Substitutions in a nanobody against a Bacteroidota single-stranded DNA-binding protein

The starting design is a 112-residue nanobody (VHH) that sits against a short helix of its target, a single-stranded DNA-binding protein from Bacteroidota. All structures here are modeled, and every effect on binding is a prediction drawn from them, not a measurement.

Target sequence: MNIIGRLTKDASLHTLGNGRQVVNFSIAVSEQYHGKEGQSIQRTEYFDCAYWISPGVAAILTKGALVELTGFVSARAWVRKDGEAVAGLKFHTSRIKLHQGGKKQQAALDTARHPATADINSQEDLPF

Starting nanobody: EVQLVESGGGLVQAGGSLRLSCVASGIIVEYHGLAWYRQPPGNERDWVATIYRERIIYADSVKGRFTVSRDNAKNTLYLQMNSLEPEDTATYYCWDYFAAIWGQGTLVTVSS

The predicted pose of the binder on its target:
Amino acid sequence: MNIIGRLTKDASLHTLGNGRQVVNFSIAVSEQYHGKEGQSIQRTEYFDCAYWISPGVAAILTKGALVELTGFVSARAWVRKDGEAVAGLKFHTSRIKLHQGGKKQQAALDTARHPATADINSQEDLPF
Amino acid sequence: EVQLVESGGGLVQAGGSLRLSCVASGIIVEYHGLAWYRQPPGNERDWVATIYRERIIYADSVKGRFTVSRDNAKNTLYLQMNSLEPEDTATYYCWDYFAAIWGQGTLVTVSS
Repeated sequence: MNIIGRLTKDASLHTLGNGRQVVNFSIAVSEQYHGKEGQSIQRTEYFDCAYWISPGVAAILTKGALVELTGFVSARAWVRKDGEAVAGLKFHTSRIKLHQGGKKQQAALDTARHPATADINSQEDLPF
Repeated sequence: EVQLVESGGGLVQAGGSLRLSCVASGIIVEYHGLAWYRQPPGNERDWVATIYRERIIYADSVKGRFTVSRDNAKNTLYLQMNSLEPEDTATYYCWDYFAAIWGQGTLVTVSS
């Protein structure tokens, strides 16, 4: 399953007690569609993403970067202390394609193979 | 037309130092996300370090021993390797996340 969205903030890299490293980031996935009466409606969903395979990509995943992620989604719901029910979408990321860098980045990124270990890609198109 | 060319590899004794270079053409190193990877004999490529703008991150196995830097005037990425150990023996590769291209690699051999 694939999702396309923009990072809401810079990705973080965490080292766990067992030495494993995870890249955590959140993306906003937006779409616009027309309602029954032709009005434009925007819908935005947020995904909490984890990526375990190539930790170096954390440095290039910056706020506003446009990414295409391959993986699978899981949903969970809980009740906050104030009694409000909330839900979260988690994305278990196996592949990352970087379409645009964030902030001042103007270079497009090319699509290519992942670095070494687990068929993971940090990719962008390069026509620039 | 984009090319990354690594150099500076060689044979060095344990505890020694080497500086690797990655000369880029067809891109401007200052504006790209670049990384060093290494492939030990008979193993898969392992991430070593990444630099993008002012952000630099290292694999835990090399922190404190290796330093990444850039020379924007020479369009070159460097890897300074200190306190080398036999397990640092590998072919070292430069990678550009934005151009999605590898260099050809430079061999580093650390003898005990």

Numbering runs sequentially along each chain, with no antibody scheme. The target helix spans Pro55 to Ile60. Against it the binder lays framework Trp47, CDR2 residues Thr50, Tyr52, Arg55 and Ile57, and CDR3 residues Tyr97 and Phe98, while framework Tyr37 hydrogen bonds to target Ser54. Each round makes substitutions in the best binder so far, called the template.

Round 1 changes Arg55 to Ser and Phe98 to Tyr, and the variant is predicted to bind more weakly. Arg55 rests on target Asp10, Ala59 and Thr62 and hydrogen bonds to the backbone of Ala11, Ala58 and Ala59, whereas the short serine only grazes Ala59. Phe98 lies against target Ile60, Leu98, Gln105 and Leu109, of which tyrosine keeps only Leu98. The pose shifts and binder Tyr31 picks up target Leu109, apparently too little compensation.

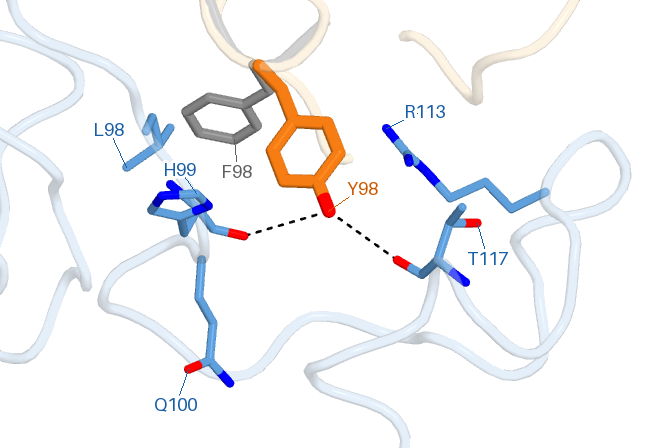
Phe98 to Tyr near target Leu98, His99 and Gln100, with the old binder overlaid on the new pose (old side chain gray, new orange, target residues blue). Each close-up shows one of several predicted models, with close polar atoms joined by dashes; the discussion ignores those that don't recur across predictions.

Round 2 pairs Arg55 to Ser with Tyr97 to Val, giving a far poorer predicted binder. The variant cannot be placed reliably. Valine may be too short to cover target Val57 and Ile60 as the tyrosine ring does, but its effect cannot be separated from that of losing the arginine.

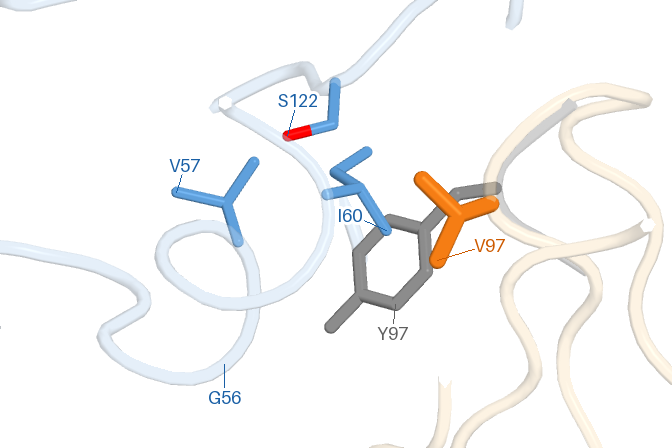
Tyr97 to Val on the template's pose, beside target Gly56, Val57 and Ile60.

In round 3, Arg53 to Gln with Arg55 to Trp is predicted to be very harmful. No dependable pose emerges. Arg53 only brushes target Gly102, Lys104 and Gln105, so suspicion leans toward position 55, where a rigid indole is unlikely to reproduce arginine's hydrogen bonds to the target backbone.

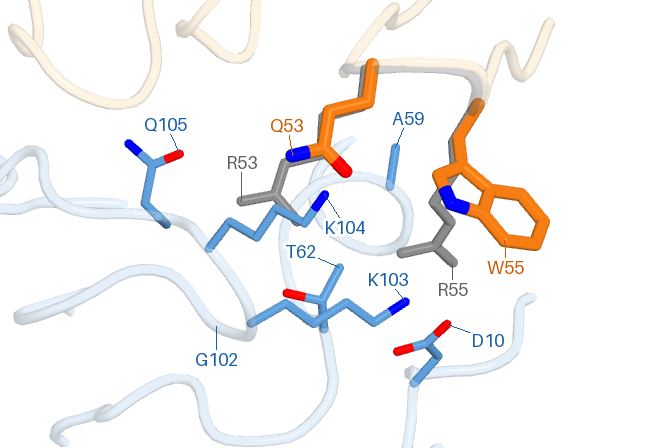
Arg55 to Trp and Arg53 to Gln on the template's pose, with target Asp10, Ala59 and Lys104.

Round 4 takes Tyr52 to Asp and Phe98 to Tyr, and predicted binding is far weaker. Tyr52 covers target Ala59, Ile60 and Thr62 and hydrogen bonds to Gln105. A small, charged aspartate probably suits that largely nonpolar patch badly, though the variant's placement is too uncertain to confirm it.

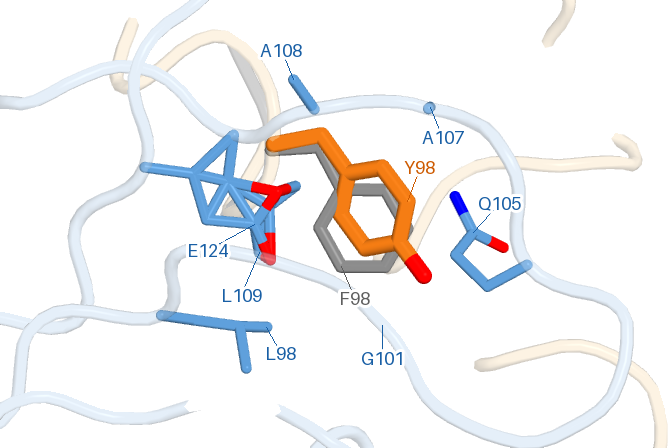
Phe98 to Tyr on the template's pose, near target Leu98, Gln105 and Leu109.

Thr50 to Ile and Tyr97 to Lys, in round 5, make a much poorer predicted binder. The model finds no convincing arrangement. Isoleucine lacks the hydroxyl that lets Thr50 hydrogen bond to the backbone of target Gly56, and lysine would bring a charge to nonpolar target Val57 and Ile60. Either could be costly.

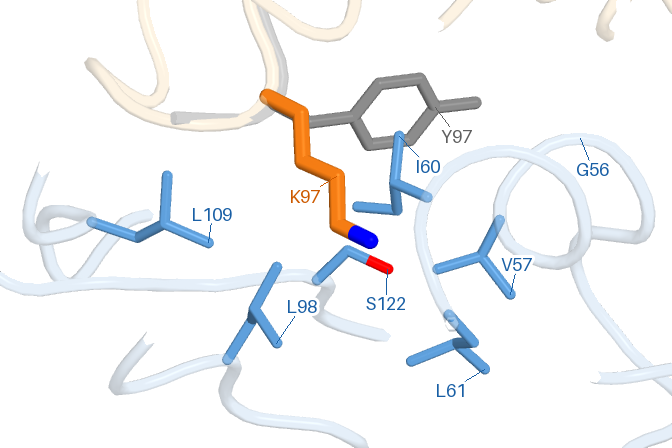
Tyr97 to Lys on the template's pose, among target Val57, Ile60 and Leu98.

Round 6 substitutes Tyr52 to Leu and Arg53 to Leu, and the result is predicted to bind much more weakly. Its contacts cannot be read with confidence. Leucine keeps position 52 hydrophobic but gives up the flat ring and hydroxyl, so hydrophobicity alone may not suffice. Losing the charge at 53 could also contribute.

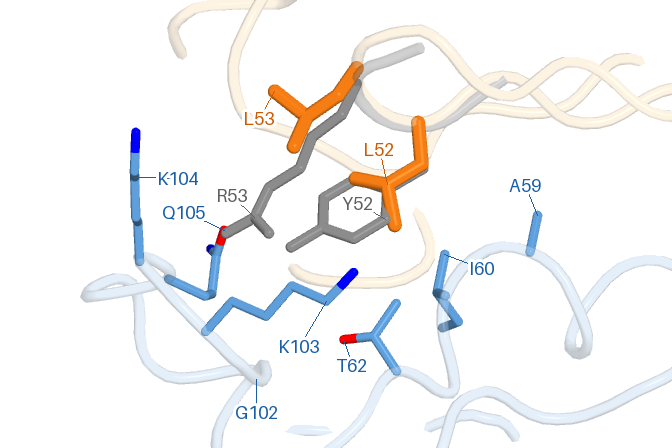
Tyr52 to Leu and Arg53 to Leu on the template's pose, with target Ile60, Thr62 and Gln105.

Round 7 combines Tyr52 to Trp with Phe98 to Tyr, a pair predicted to be harmful. The pose is again unresolved. The setback is smaller than in round 4, which shares Tyr98, suggesting that position 52 tolerates a large aromatic better than a small acid. The starting design remains the template.

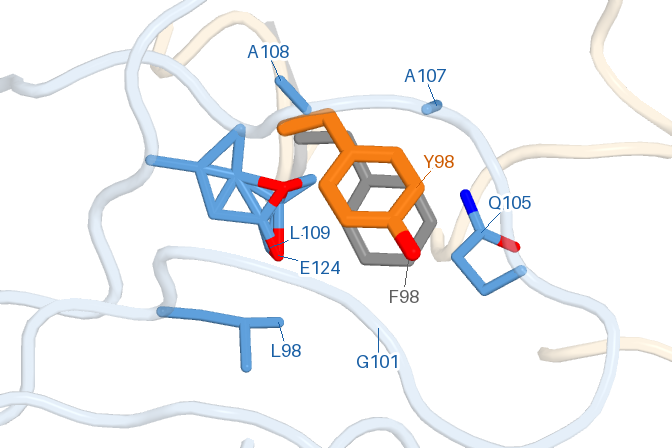
Phe98 to Tyr on the template's pose, beside target Leu98, Gly101 and Leu109.

Round 8 changes Tyr31 to Asp and Arg55 to Lys, and the variant is predicted to bind more tightly. Tyr31, in CDR1, hardly reaches target Gln105, whereas aspartate forms salt bridges with target Lys104 and Arg113. Lys55 stays against target Ala59 and Thr62 and trades arginine's backbone hydrogen bonds for a salt bridge with Asp10. As the pose shifts, binder Arg53 gains a hydrogen bond to the backbone of target Lys103, while binder Tyr52 and Phe98 lose their hold on target Gln105. Better charge pairing is a plausible explanation, though neither substitution can be credited alone. This variant becomes the template.

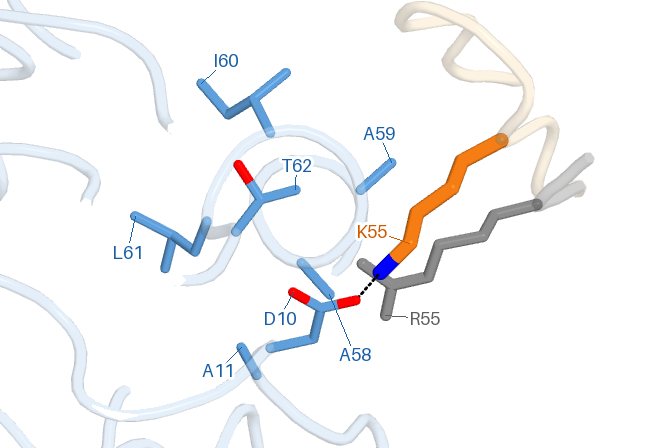
Arg55 to Lys, with target Asp10, Ala59 and Thr62.

In round 9, Tyr52 to Arg and Ala99 to Val yield a far poorer predicted binder than the new template. Arg52 keeps target Ala59 and Ile60 but drops Thr62, and position 99 has no lasting contact before or after. The binder moves, losing the bond from Arg53 to target Lys103, the bridge from Lys55 to target Asp10, and the packing of Phe98 against target Ala118. Tyr52 may help hold its neighbors in register.

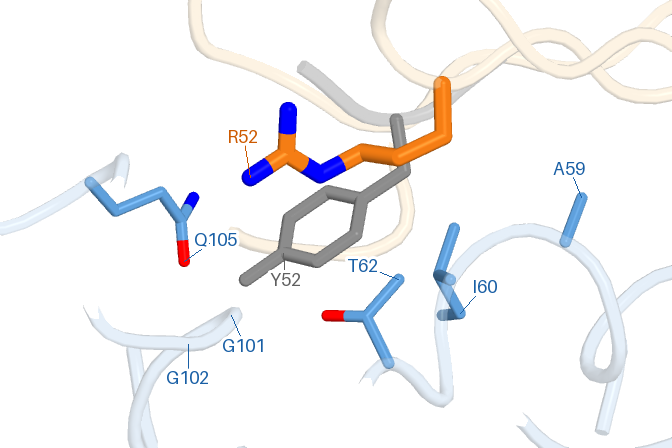
Tyr52 to Arg, near target Ala59, Ile60 and Thr62.

Round 10 brings Thr50 to Asn and Ile57 to Glu, together predicted to be very harmful. No trustworthy pose results. Both original side chains lie against target Gly56 and Ala59, a helix face that offers no positive partner for glutamate and may fit an amide poorly.

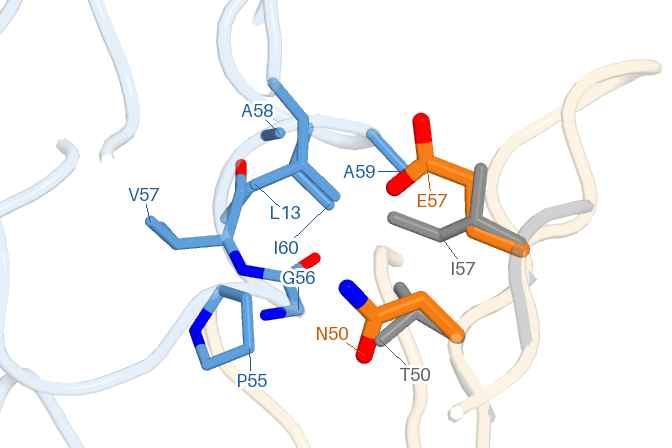
Ile57 to Glu and Thr50 to Asn on the template's pose, along target Pro55 to Ile60.

With Arg53 to Ser and Tyr97 to Val, the round 11 variant is predicted to bind far more weakly. In the template, Arg53 hydrogen bonds to the backbone of target Gly102 and Lys103 and leans on Lys104, while Tyr97 covers target Val57 and Ile60. The variant's position is uncertain, but both replacements probably lack the reach for these contacts.

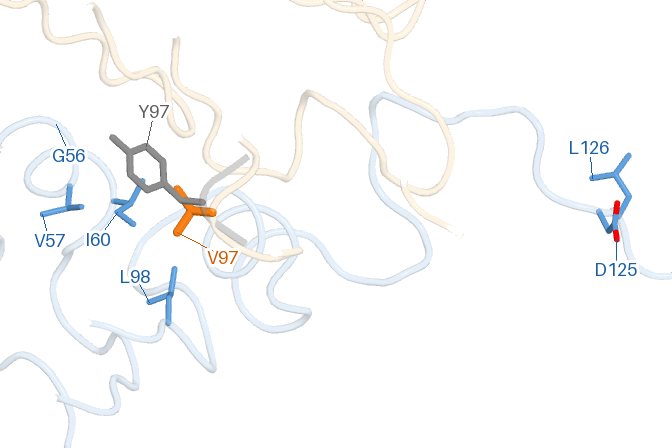
Tyr97 to Val, with target Val57, Ile60 and Leu98.

Round 12 tries Thr50 to His and Tyr52 to Ile, producing a much poorer predicted binder. It has no well-defined placement. Histidine may be too bulky beside target Gly56, and branched isoleucine may fail to cover target Ala59, Ile60 and Thr62 as a ring does.

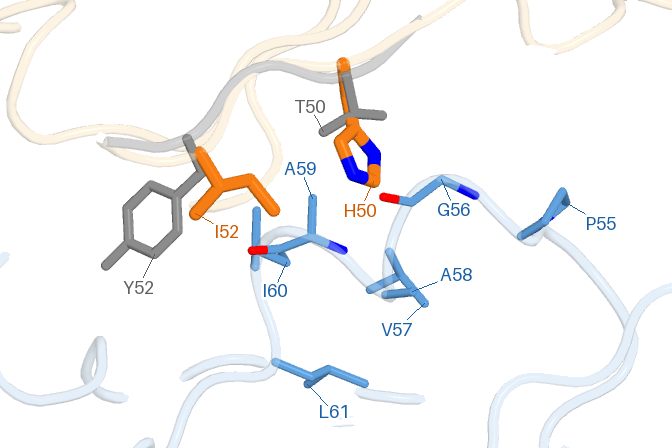
Tyr52 to Ile and Thr50 to His on the template's pose, beside target Gly56, Ala59 and Ile60.

In round 13, Ile28 to Thr with His32 to Asn is predicted to be helpful. Neither CDR1 position touches the target consistently, before or after, so their own contacts do not explain the gain. Elsewhere, binder Thr50 now meets target Ile60, Tyr97 adds a hydrogen bond to the backbone of target Val57, and Phe98 leaves target Ala118. An indirect effect through loop shape is possible. Both substitutions join the template.

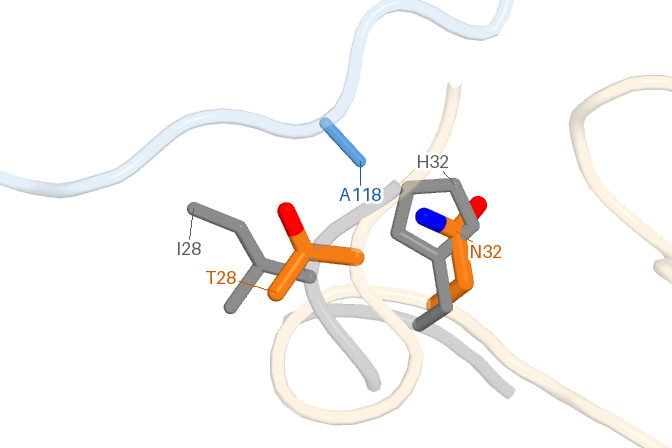
His32 to Asn and Ile28 to Thr, with target Ala118.

Round 14 takes Arg53 to Gly and Ala99 to Thr, and predicted binding weakens. The pose shifts, and Gly53 merely skims target Lys104 and Gln105, without the hydrogen bonds to target Gly102 and Lys103. Position 99 still makes no stable contact, so the missing arginine seems the likelier cause.

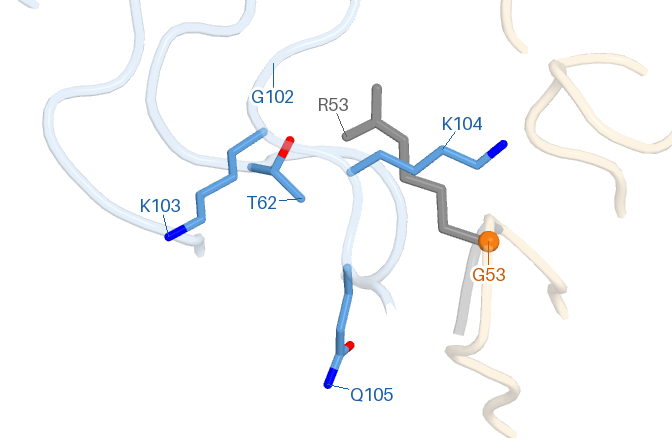
Arg53 to Gly, beside target Gly102, Lys103, Lys104 and Gln105.

Asn32 to Phe and Ala99 to Ser, in round 15, give a poorer predicted binder. Neither original residue engages the target steadily. In a shifted pose, Phe32 just reaches target Pro115 and Ser99 grazes target Ala118. Such faint contacts leave the decline unexplained.

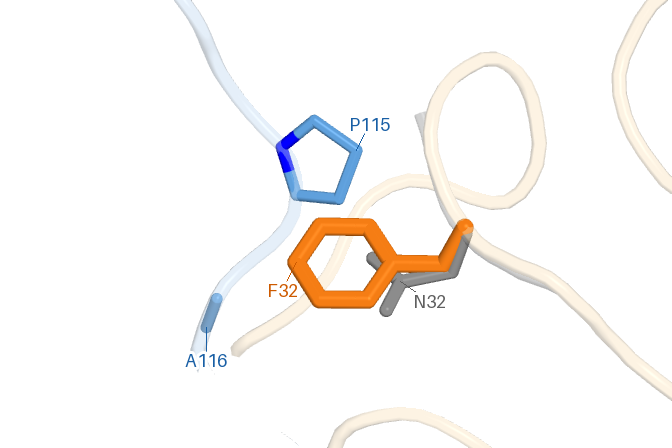
Asn32 to Phe near target Pro115 and Ala116, with the old binder overlaid on the new pose.

Round 16 combines Arg53 to Glu with Ala100 to Asn, and the variant is predicted to bind more weakly. Glu53 loses arginine's contacts with target Gly102, Lys103 and Lys104, while position 100, previously unengaged, only brushes target Lys97. An acid might seem suited to a lysine-bearing loop, but arginine bonds to its backbone, probably as a hydrogen bond donor, a role glutamate cannot fill.

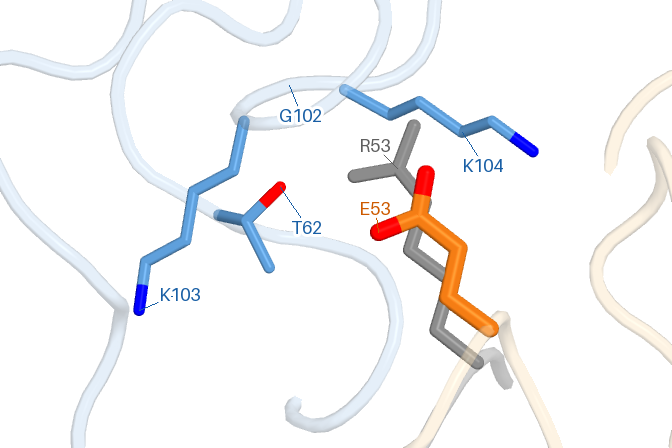
Arg53 to Glu, with target Gly102, Lys103 and Lys104.

The best design is the round 13 template, carrying Ile28 to Thr, Tyr31 to Asp, His32 to Asn and Arg55 to Lys. It is a far better predicted binder than the start, and its interface is modeled with moderate confidence.

Final nanobody: EVQLVESGGGLVQAGGSLRLSCVASGITVEDNGLAWYRQPPGNERDWVATIYREKIIYADSVKGRFTVSRDNAKNTLYLQMNSLEPEDTATYYCWDYFAAIWGQGTLVTVSS

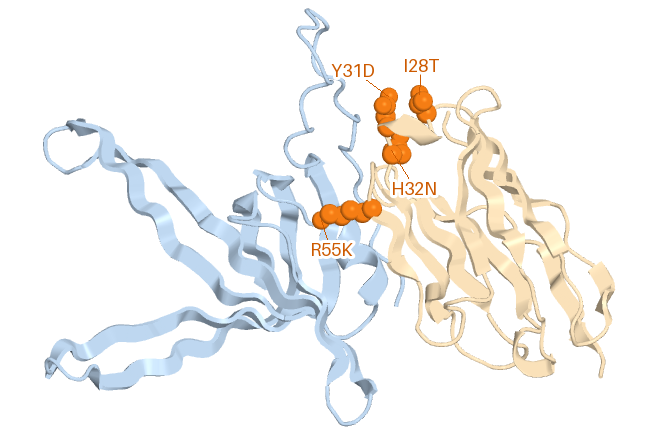
The whole final complex, with the target pale blue, the binder pale orange and side chains that differ from the start as orange spheres.

The predictions favor a binder that covers the target helix with uncharged side chains: compact Thr50 hydrogen bonding to target Gly56, hydrophobic Ile57 beside it, and aromatic Tyr52, Tyr97 and Phe98 around target Ile60. Framework Tyr37 and Trp47 also make contacts but are untested. Around this core, the favored design has an acid at 31 facing target Lys104, lysine at 55 facing target Asp10, and arginine at 53 reaching the backbone of target Gly102 and Lys103. The small polar pair Thr28 and Asn32 appears to help indirectly.

Because substitutions come in pairs, preferences at single positions remain inferences. With that limit, the predictions argue against putting charges at binder positions 52, 57 or 97, removing the ring at 52 or 97, enlarging 50, shortening 53 or 55 to a very small residue, or adding a hydroxyl to Phe98.